# Substitutions in a minibinder against ribonuclease P protein

The target was the ribonuclease P protein component from Brachybacterium.

Target sequence: MNWSRHRLHTAQQFRTASRRGVRAARSHVVAHLVLRTEGPQEARVGFVVSTKVGNSVIRHRVTRRLREITRAHLAEIPESSDLVLRTLPGIQDVPFAELEEQVVGALSSARRKLERRGARSSSEGSSAAASAPAPGPRA

Starting binder sequence: NKELEEAKEDLDDYYQMYLSIQFQFEEQLEAIPGGDEEAIAKAIAWFEKNLKELLENAKKFLKELAAQ

This is the structural model for those sequences.
């Protein structure tokens, strides 16, 4: 698998996901997830590792662990989406299996929020177009 | 060459770490009120320090690889 196709490549991509994406958190990680309207269909992933986590050796170890987890669960990341994982304090001391559970859980929650955002937006837009004269309620 | 491919992945990690530092630097700058020169100087020093550390670790990695 060519992992380079699944990485964020610019700070702008991090910013877009963080500002426009849905957010879901666990004890040591926050997931931001946003759908792209243009660009490749491959999911892309980036990591924001706080310098308070440790020196650059420690931060590289955290980065590698997050890469390993997201690579193993790539099929769970929606196509045409950008995922940013941000560290929370203490992540450097979390056992790998627990970190994996937190990342998968945060991703699952973010996916649900993203699907609800899309379903509500589509439903409201479709309702408005189809029932222009009726002031129906929306969910 | 398997060893070379693994080294490329680690070097790519350093690139991702650079992007992380750049993004965090931009966040720091955006949070600073206009005219707060001391806060800006601290953010720049933070940025320079973390880039130096990252570069030194990448160099160390390359030296170890070349010694094998």
């Amino acid at each position: 698998m060519n992992w380079s196709r699944h990485r964020l490549h610019t700070a702008q991509q991090f910013r877009t996901a963080s500002r426009r994406g849905v957010r879901a958190a666990r004890s040591h990680v926050v997931a931001h997830l946003v759908l792209r309207t243009e660009g490749p269909q491959e999911a892309r992933v980036g990591f924001v590792v706080s310098t308070k986590v440790g020196n650059s050796v420690i931060r590289h170890r955290v980065t590698r662990r997050l890469r390993e987890i997201t690579r193993a669960h790539l099929a769970e990341i929606p196509e045409s989406s950008d995922l940013v994982l941000r560290t929370l304090p203490g992540i450097q001391d979390v056992p790998f299996a627990e970190l994996e559970e937190q990342v998968v859980g945060a991703l699952s929650s973010a996916r649900r929020k993203l699907e609800r955002r899309g379903a509500r937006s589509s439903s409201e837009g479709s309702s408005a177009a189809a029932s222009a004269p009726a002031p129906g309620p929306r969910a | 060459n398997k060893e070379l491919e693994e080294a490329k992945e680690d070097l790519d990690d350093y690139y991702q770490m650079y992007l992380s530092i750049q993004f965090q630097f931009e966040e720091q700058l955006e949070a600073i009120p206009g005219g707060d020169e001391e806060a800006i100087a601290k953010a720049i020093a933070w940025f320079e320090k973390n880039l130096k550390e990252l570069l030194e670790n990448a160099k160390k990695f390359l030296k170890e690889l070349a010694a094998q």

Nothing was measured in the laboratory; all structures and effects on binding were computed predictions.

## 1. F23W + E53H + L54T

F23W + E53H + L54T was predicted to impair binding severely, and the starting design remained the running best. Originally, Phe23 on binder helix 1 lay against target Phe14, Arg15 and Val48. On helix 2, Glu53 formed a salt bridge with target Arg59 and a hydrogen bond to the backbone of target Ser56, which Leu54 only grazed. The candidate could not be placed reliably on the target, so no new contacts were available to explain the loss.

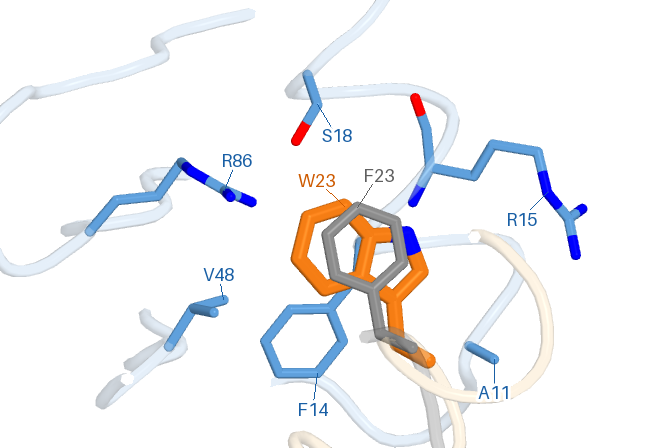
F23W beside target Phe14, Arg15 and Val48, with the old side chain in gray, the new one in orange and target residues in blue. Throughout, dashed lines are the polar contacts of just the one model drawn; the text goes by what most predictions agree on, which may be fewer bonds.

## 2. D10Q + M17S + W46Y

D10Q + M17S + W46Y gave a poorer predicted binder and was dropped. Met17 on helix 1 had stretched across target Ser56, Arg59 and His60, whereas the short serine scarcely reached His60 and Thr63. Binder Gln10 also met His60 more loosely than Asp10 had. On helix 2, Tyr46 preserved tryptophan's hydrogen bond to target Thr51, so thinner contact around His60 seemed the likelier cause.

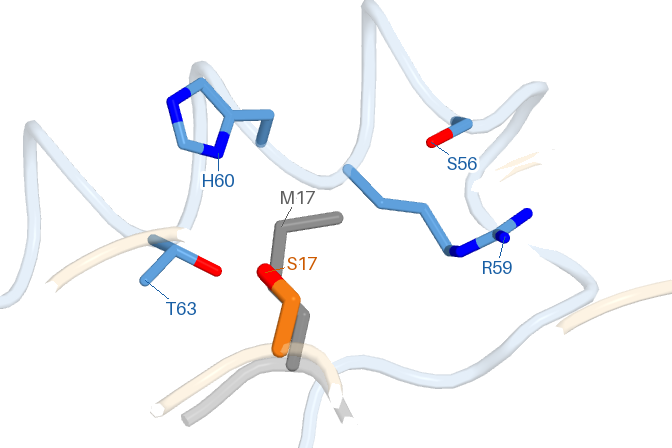
M17S with target Ser56, Arg59, His60 and Thr63.

## 3. D12Q

D12Q was predicted to be tolerated, without benefit, and was not kept. Both side chains at this helix 1 position rested against target Arg7, and glutamine added a hydrogen bond to it. Elsewhere, binder Glu9 and Gln16 gained polar contacts while Gln24 lost its bond to the backbone of target Val49, changes that may have offset one another.

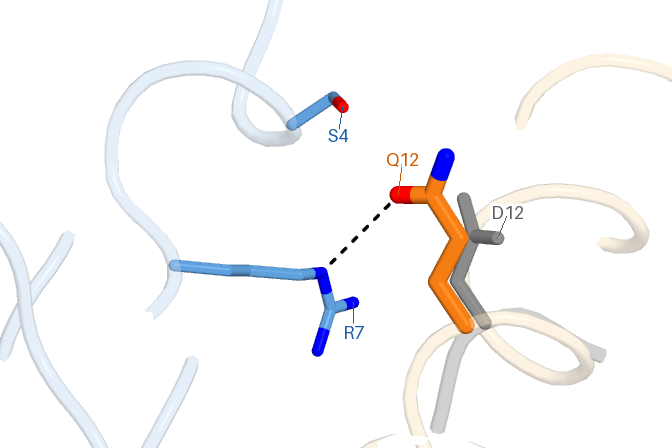
D12Q near target Ser4 and Arg7.

## 4. E30Q

E30Q was expected neither to help nor to hurt, and Glu30 stayed. Removing this helix 1 charge reduced a salt bridge with target Arg19 to a glancing contact, which suggested that the pairing contributed little.

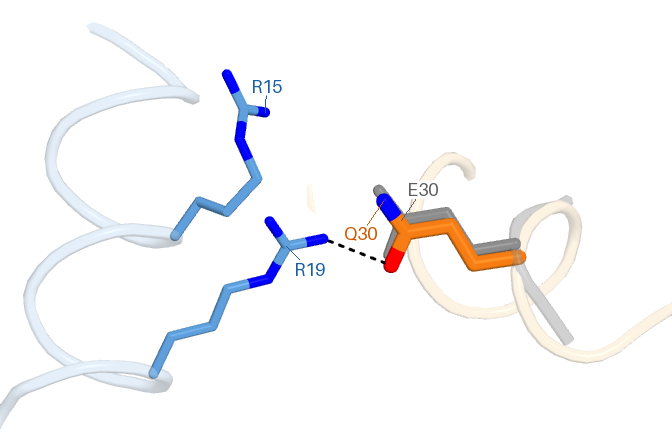
E30Q with target Arg15 and Arg19.

## 5. F23W + L54Y

F23W + L54Y was predicted to destabilize the complex greatly and was discarded. Trp23 retained phenylalanine's partners and also reached target Ala11 and Ser18, while Tyr54 found no lasting contact. On helix 2, Trp46 lost its hydrogen bond to target Thr51, and on helix 1, Gln24 lost its bond to the target's Val49 backbone. The bulkier rings may have shifted the binder, enlarging one patch at the expense of others.

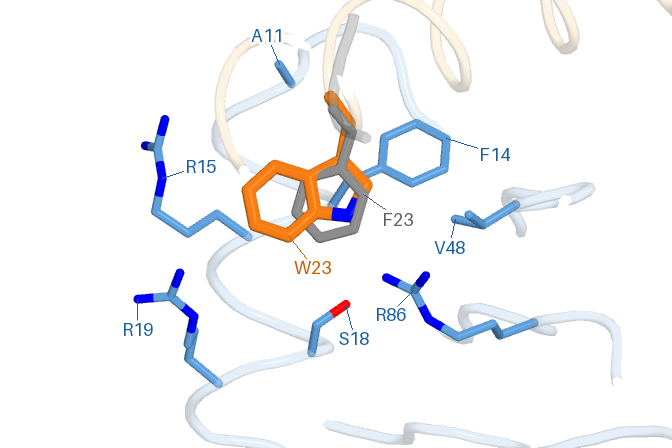
F23W among target Ala11, Phe14, Arg15, Ser18 and Val48.

## 6. D13L + F23Q

The helix 1 pair D13L + F23Q was predicted to be damaging and was not adopted. Leu13 still lay against target His60, Thr63 and Arg67, but could not reproduce aspartate's hydrogen bond to His60 or salt bridge with Arg67. Gln23 kept contact with target Phe14 and lost Arg15 and Val48. Either the missing charge or the missing aromatic surface could have been responsible.

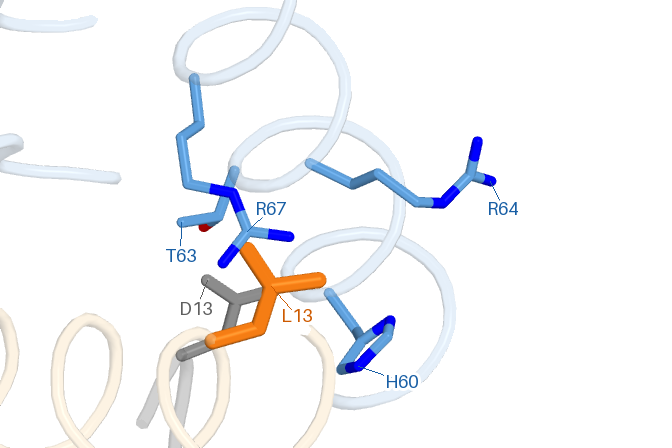
D13L with target His60, Thr63, Arg64 and Arg67.

## 7. E9K + Q22K + F23Y

E9K + Q22K + F23Y, all on helix 1, was expected to hurt binding, leaving the running best unchanged. Glu9 had formed a salt bridge with target Arg71, whereas Lys9 brought a positive charge close to Arg67 and Arg71, probably causing repulsion. Binder Lys22 largely lost glutamine's contact with target Ala11. Tyr23 preserved the aromatic contacts and added a hydrogen bond to target Ser18, but its own effect could not be separated.

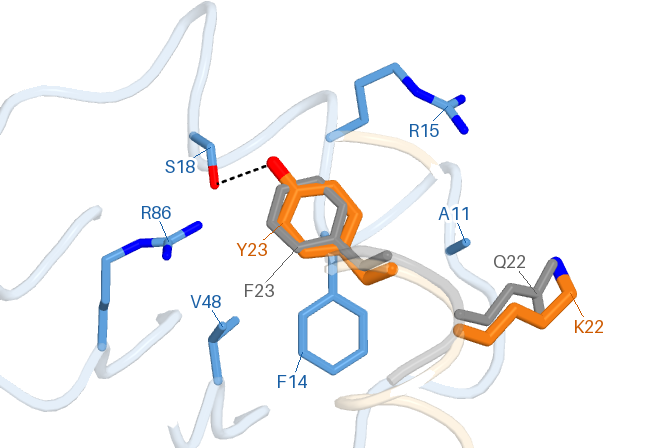
F23Y and Q22K near target Ala11, Phe14, Arg15, Ser18 and Val48.

## 8. E53W + N57H

E53W + N57H on helix 2 was predicted to impair binding and was set aside. Trp53 gave up glutamate's salt bridge with target Arg59 and its bond to the Ser56 backbone. Binder His57 bonded to that backbone and lay against target Ser56, Val57 and His60, a broader footprint than Asn57's hydrogen bond to Ser56. The losses at position 53 plausibly outweighed any gain at 57.

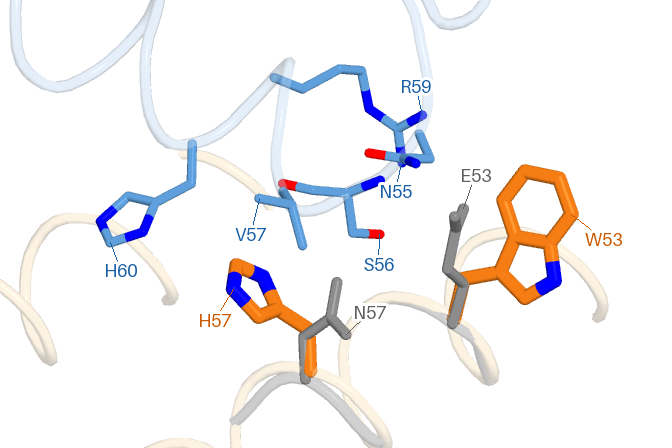
E53W and N57H with target Asn55, Ser56, Val57, Arg59 and His60.

## 9. D13E

D13E alone produced a far poorer predicted binder, so Asp13 was retained. Glutamate kept the bonds to target His60 and Arg67 and added a salt bridge with Arg64, but no longer rested on Thr63. On helix 2, Trp46 and Glu53 lost their hydrogen bonds to target Thr51 and Ser56, respectively. Since the charge was unchanged, the extra methylene group may have nudged the binder out of register.

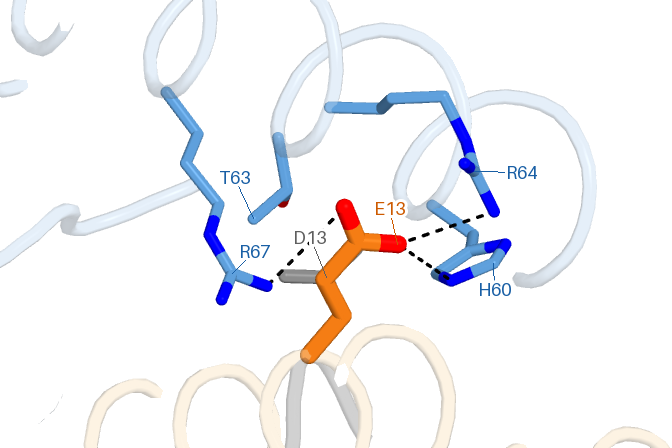
D13E beside target His60, Thr63, Arg64 and Arg67.

## 10. F23W + L54R

F23W + L54R was predicted to be highly damaging and was rejected. The candidate had no dependable bound arrangement, leaving the fate of Phe23's contacts and Leu54's faint one unknown. Every candidate carrying Trp23 had fared very poorly, hinting that an indole was too large for the site by target Phe14 and Val48. Each had also replaced binder Leu54, however, so tryptophan was never isolated.

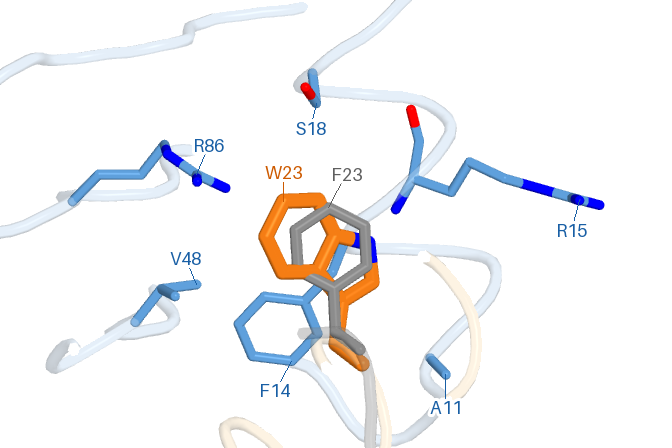
F23W with target Phe14, Arg15, Ser18, Val48 and Arg86.

## 11. M17E

M17E was predicted to improve binding and became the running best. Methionine had lain along target Ser56, Arg59 and His60 without hydrogen bonding. Glutamate settled against His60 and Thr63 and bonded to His60, while binder Asp13 lost its own bond to that histidine. A side chain combining reach with a hydrogen bond acceptor appeared to suit this spot, and its negative charge probably complemented the arginine-rich target helix.

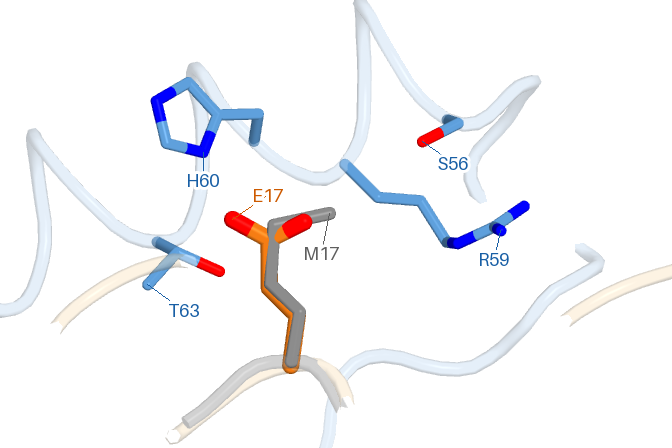
M17E with target Ser56, Arg59, His60 and Thr63.

## 12. E9Q + Y14F

Added to the Glu17 design, E9Q + Y14F was predicted to stabilize the complex, and both helix 1 substitutions were carried forward. Gln9 gave up salt bridges with target Arg67 and Arg71 but lay against Arg67. Binder Phe14 met target His60 as tyrosine had, so the hydroxyl seemed dispensable. On helix 2, Asn50 gained contact with target Thr51, and Glu53 with target Asn55 and Ser56. The binder may have seated better overall, though neither substitution could be credited alone.

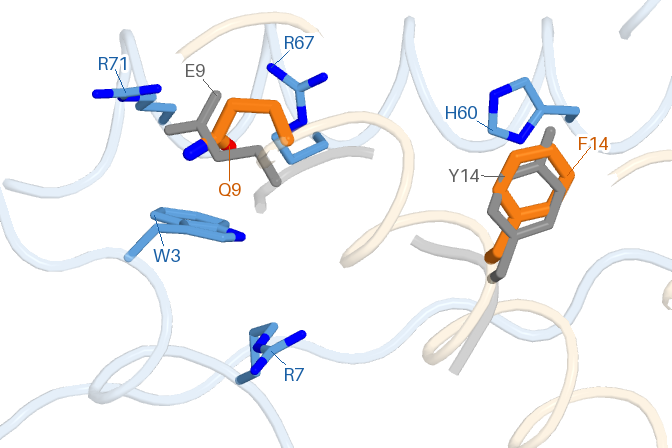
E9Q and Y14F near target His60, Arg67 and Arg71.

## 13. Q24S

Q24S was expected to hurt binding, and the running best kept Gln24. From helix 1, glutamine had reached a target strand, lying against Val48 and hydrogen bonding to the backbone of the adjoining Val49. Serine only brushed Val48 and lost the bond, presumably because it was too short to span the gap.

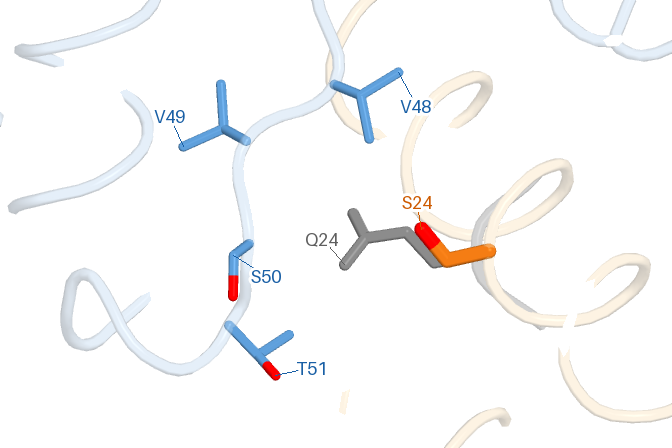
Q24S with target Val48, Val49, Ser50 and Thr51.

## 14. Y15Q + Q16N + N57H

Y15Q + Q16N + N57H yielded a better predicted binder, which took over as the running best. On helix 1, Gln15 exchanged tyrosine's hydrogen bond to the target's His9 backbone for one to Arg7. Shortening binder Gln16 to asparagine moved its backbone partner from target Leu8, in a loop, to Phe47, in a strand, and added close contact with Phe47 and Thr63.

On helix 2, His57 kept asparagine's contacts with target Ser56 and Val57 and extended to His60. Its presence here fitted the idea that E53W had been the liability in candidate 8, but the gain could not be assigned to any single substitution.

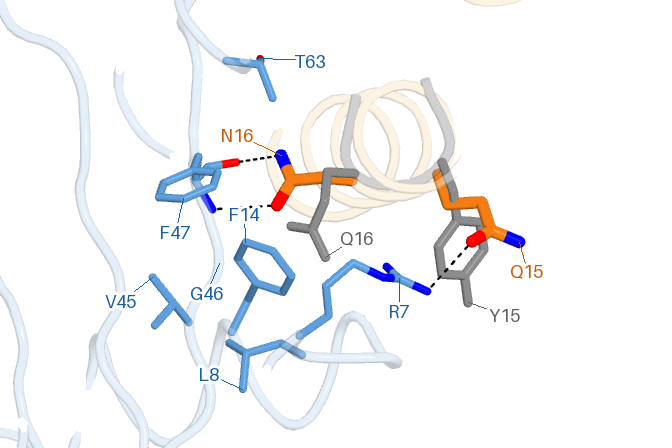
Q16N and Y15Q among target Arg7, Leu8, Phe47 and Thr63.

## 15. E30K

The charge reversal E30K was predicted to be tolerated, though it offered no advantage and was not kept. Lysine replaced the salt bridge to target Arg19 with a like charge nearby. Together with E30Q, this suggested that charge mattered little here, perhaps because flexible side chains could move apart into water.

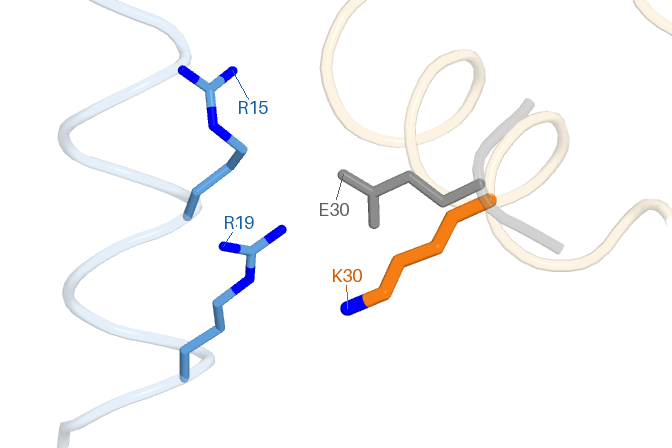
E30K beside target Arg15 and Arg19.

## 16. N16F + S20N + N50Q

N16F + S20N + N50Q was predicted to destabilize the complex severely and was discarded. Binder Asn16 and Ser20 on helix 1 had bonded to the backbone of target Phe47 and Val49, respectively, while Asn50 on helix 2 touched target Thr51. No trustworthy placement emerged for the candidate. A phenyl ring is bulky and cannot replace asparagine's hydrogen bond, but that explanation remained conjecture.

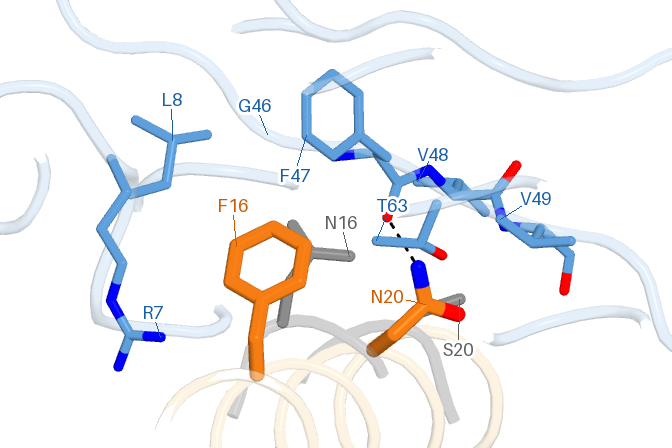
N16F and S20N with target Phe47, Val48, Val49 and Thr63.

## 17. Q15R

Q15R left predicted binding about the same, and Gln15 stayed. The new binder arginine lost glutamine's hydrogen bond to target Arg7 and found no consistent partner. Binder Asp12 lost its salt bridge with Arg7 while binder Asp13 gained one, so the neighbouring acids may have stood in for each other.

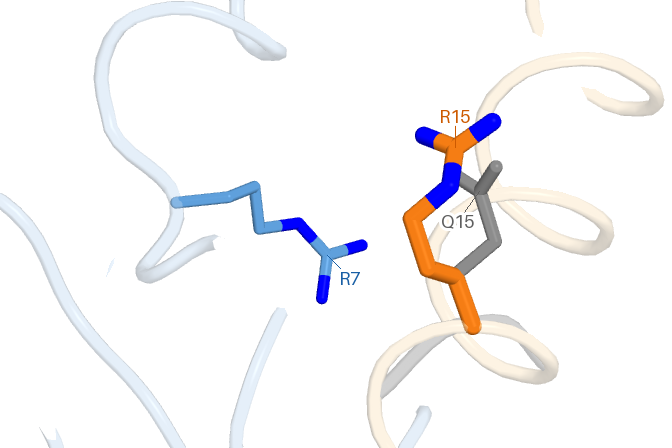
Q15R near target Arg7.

## 18. L54H

L54H was predicted to be neutral and was not adopted. Like leucine, histidine at this helix 2 position only skimmed target Ser56. Leucine thus appeared nonessential, which put more suspicion on Trp23 in candidates 1, 5 and 10, without showing that threonine, tyrosine or arginine was harmless at position 54.

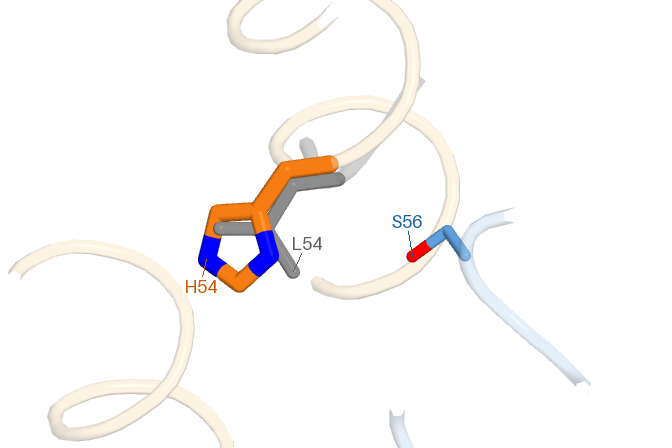
L54H beside target Ser56.

## 19. F14M + H57W

F14M + H57W was predicted to impair binding, and the running best stood. Binder Phe14 and His57 had both rested against target His60, from helix 1 and helix 2. Met14 made no persistent contact, and Trp57 kept His60 but lost target Val57 and the hydrogen bonds to Ser56. Either the missing ring at 14 or the larger ring at 57 could have loosened this patch.

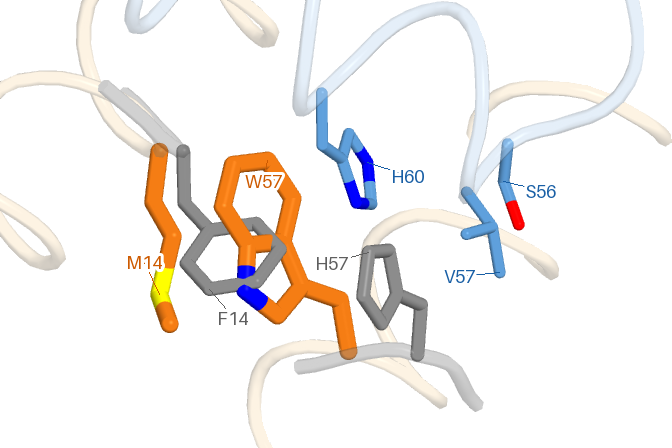
H57W and F14M with target Ser56, Val57 and His60.

## The resulting design

The overall best was candidate 14, a far better predicted binder than the starting design, with a confidently modelled interface. It carried E9Q + Y14F + Y15Q + Q16N + M17E + N57H.

Final binder sequence: NKELEEAKQDLDDFQNEYLSIQFQFEEQLEAIPGGDEEAIAKAIAWFEKNLKELLEHAKKFLKELAAQ

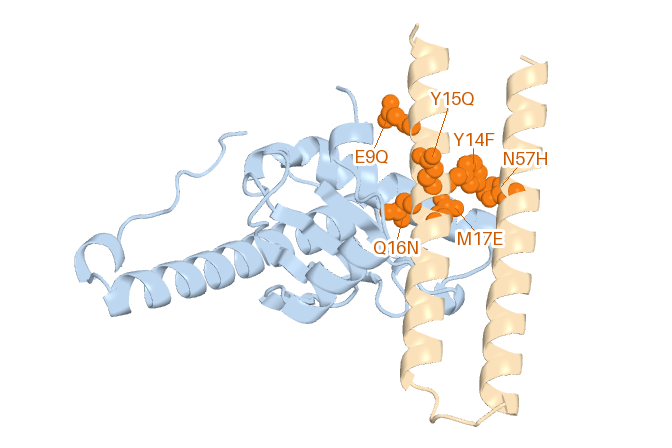
The whole final complex, with the target in pale blue, the binder in pale orange and the side chains that differ from the start as orange spheres.

## What the predictions favored

Against the target helix bearing His60, Thr63 and Arg67, the predictions favored acids of particular lengths: aspartate at binder position 13 and glutamate at 17, each supported by a single substitution. Combined substitutions pointed to phenylalanine at 14 and histidine at 57 beside target His60, glutamate at 53 facing target Arg59, and neutral glutamine at 9.

Along target Phe47 to Val49, they favored polar side chains able to reach the backbone: binder Gln24 most clearly, with Asn16 and Ser20 supported only in combination. Phenylalanine remained the preferred residue at binder position 23, covering target Phe14, Arg15 and Val48 next to the unvaried binder Leu19. Positions 15, 30 and 54 accepted the single substitutions tried.

The predictions argued against lengthening Asp13 or shortening Gln24 and, less directly, against tryptophan at 23, 53 or 57, phenylalanine at 16 and lysine at 9. On this arginine-rich target, side chains of fitting size and reach appeared to matter more than additional salt bridges.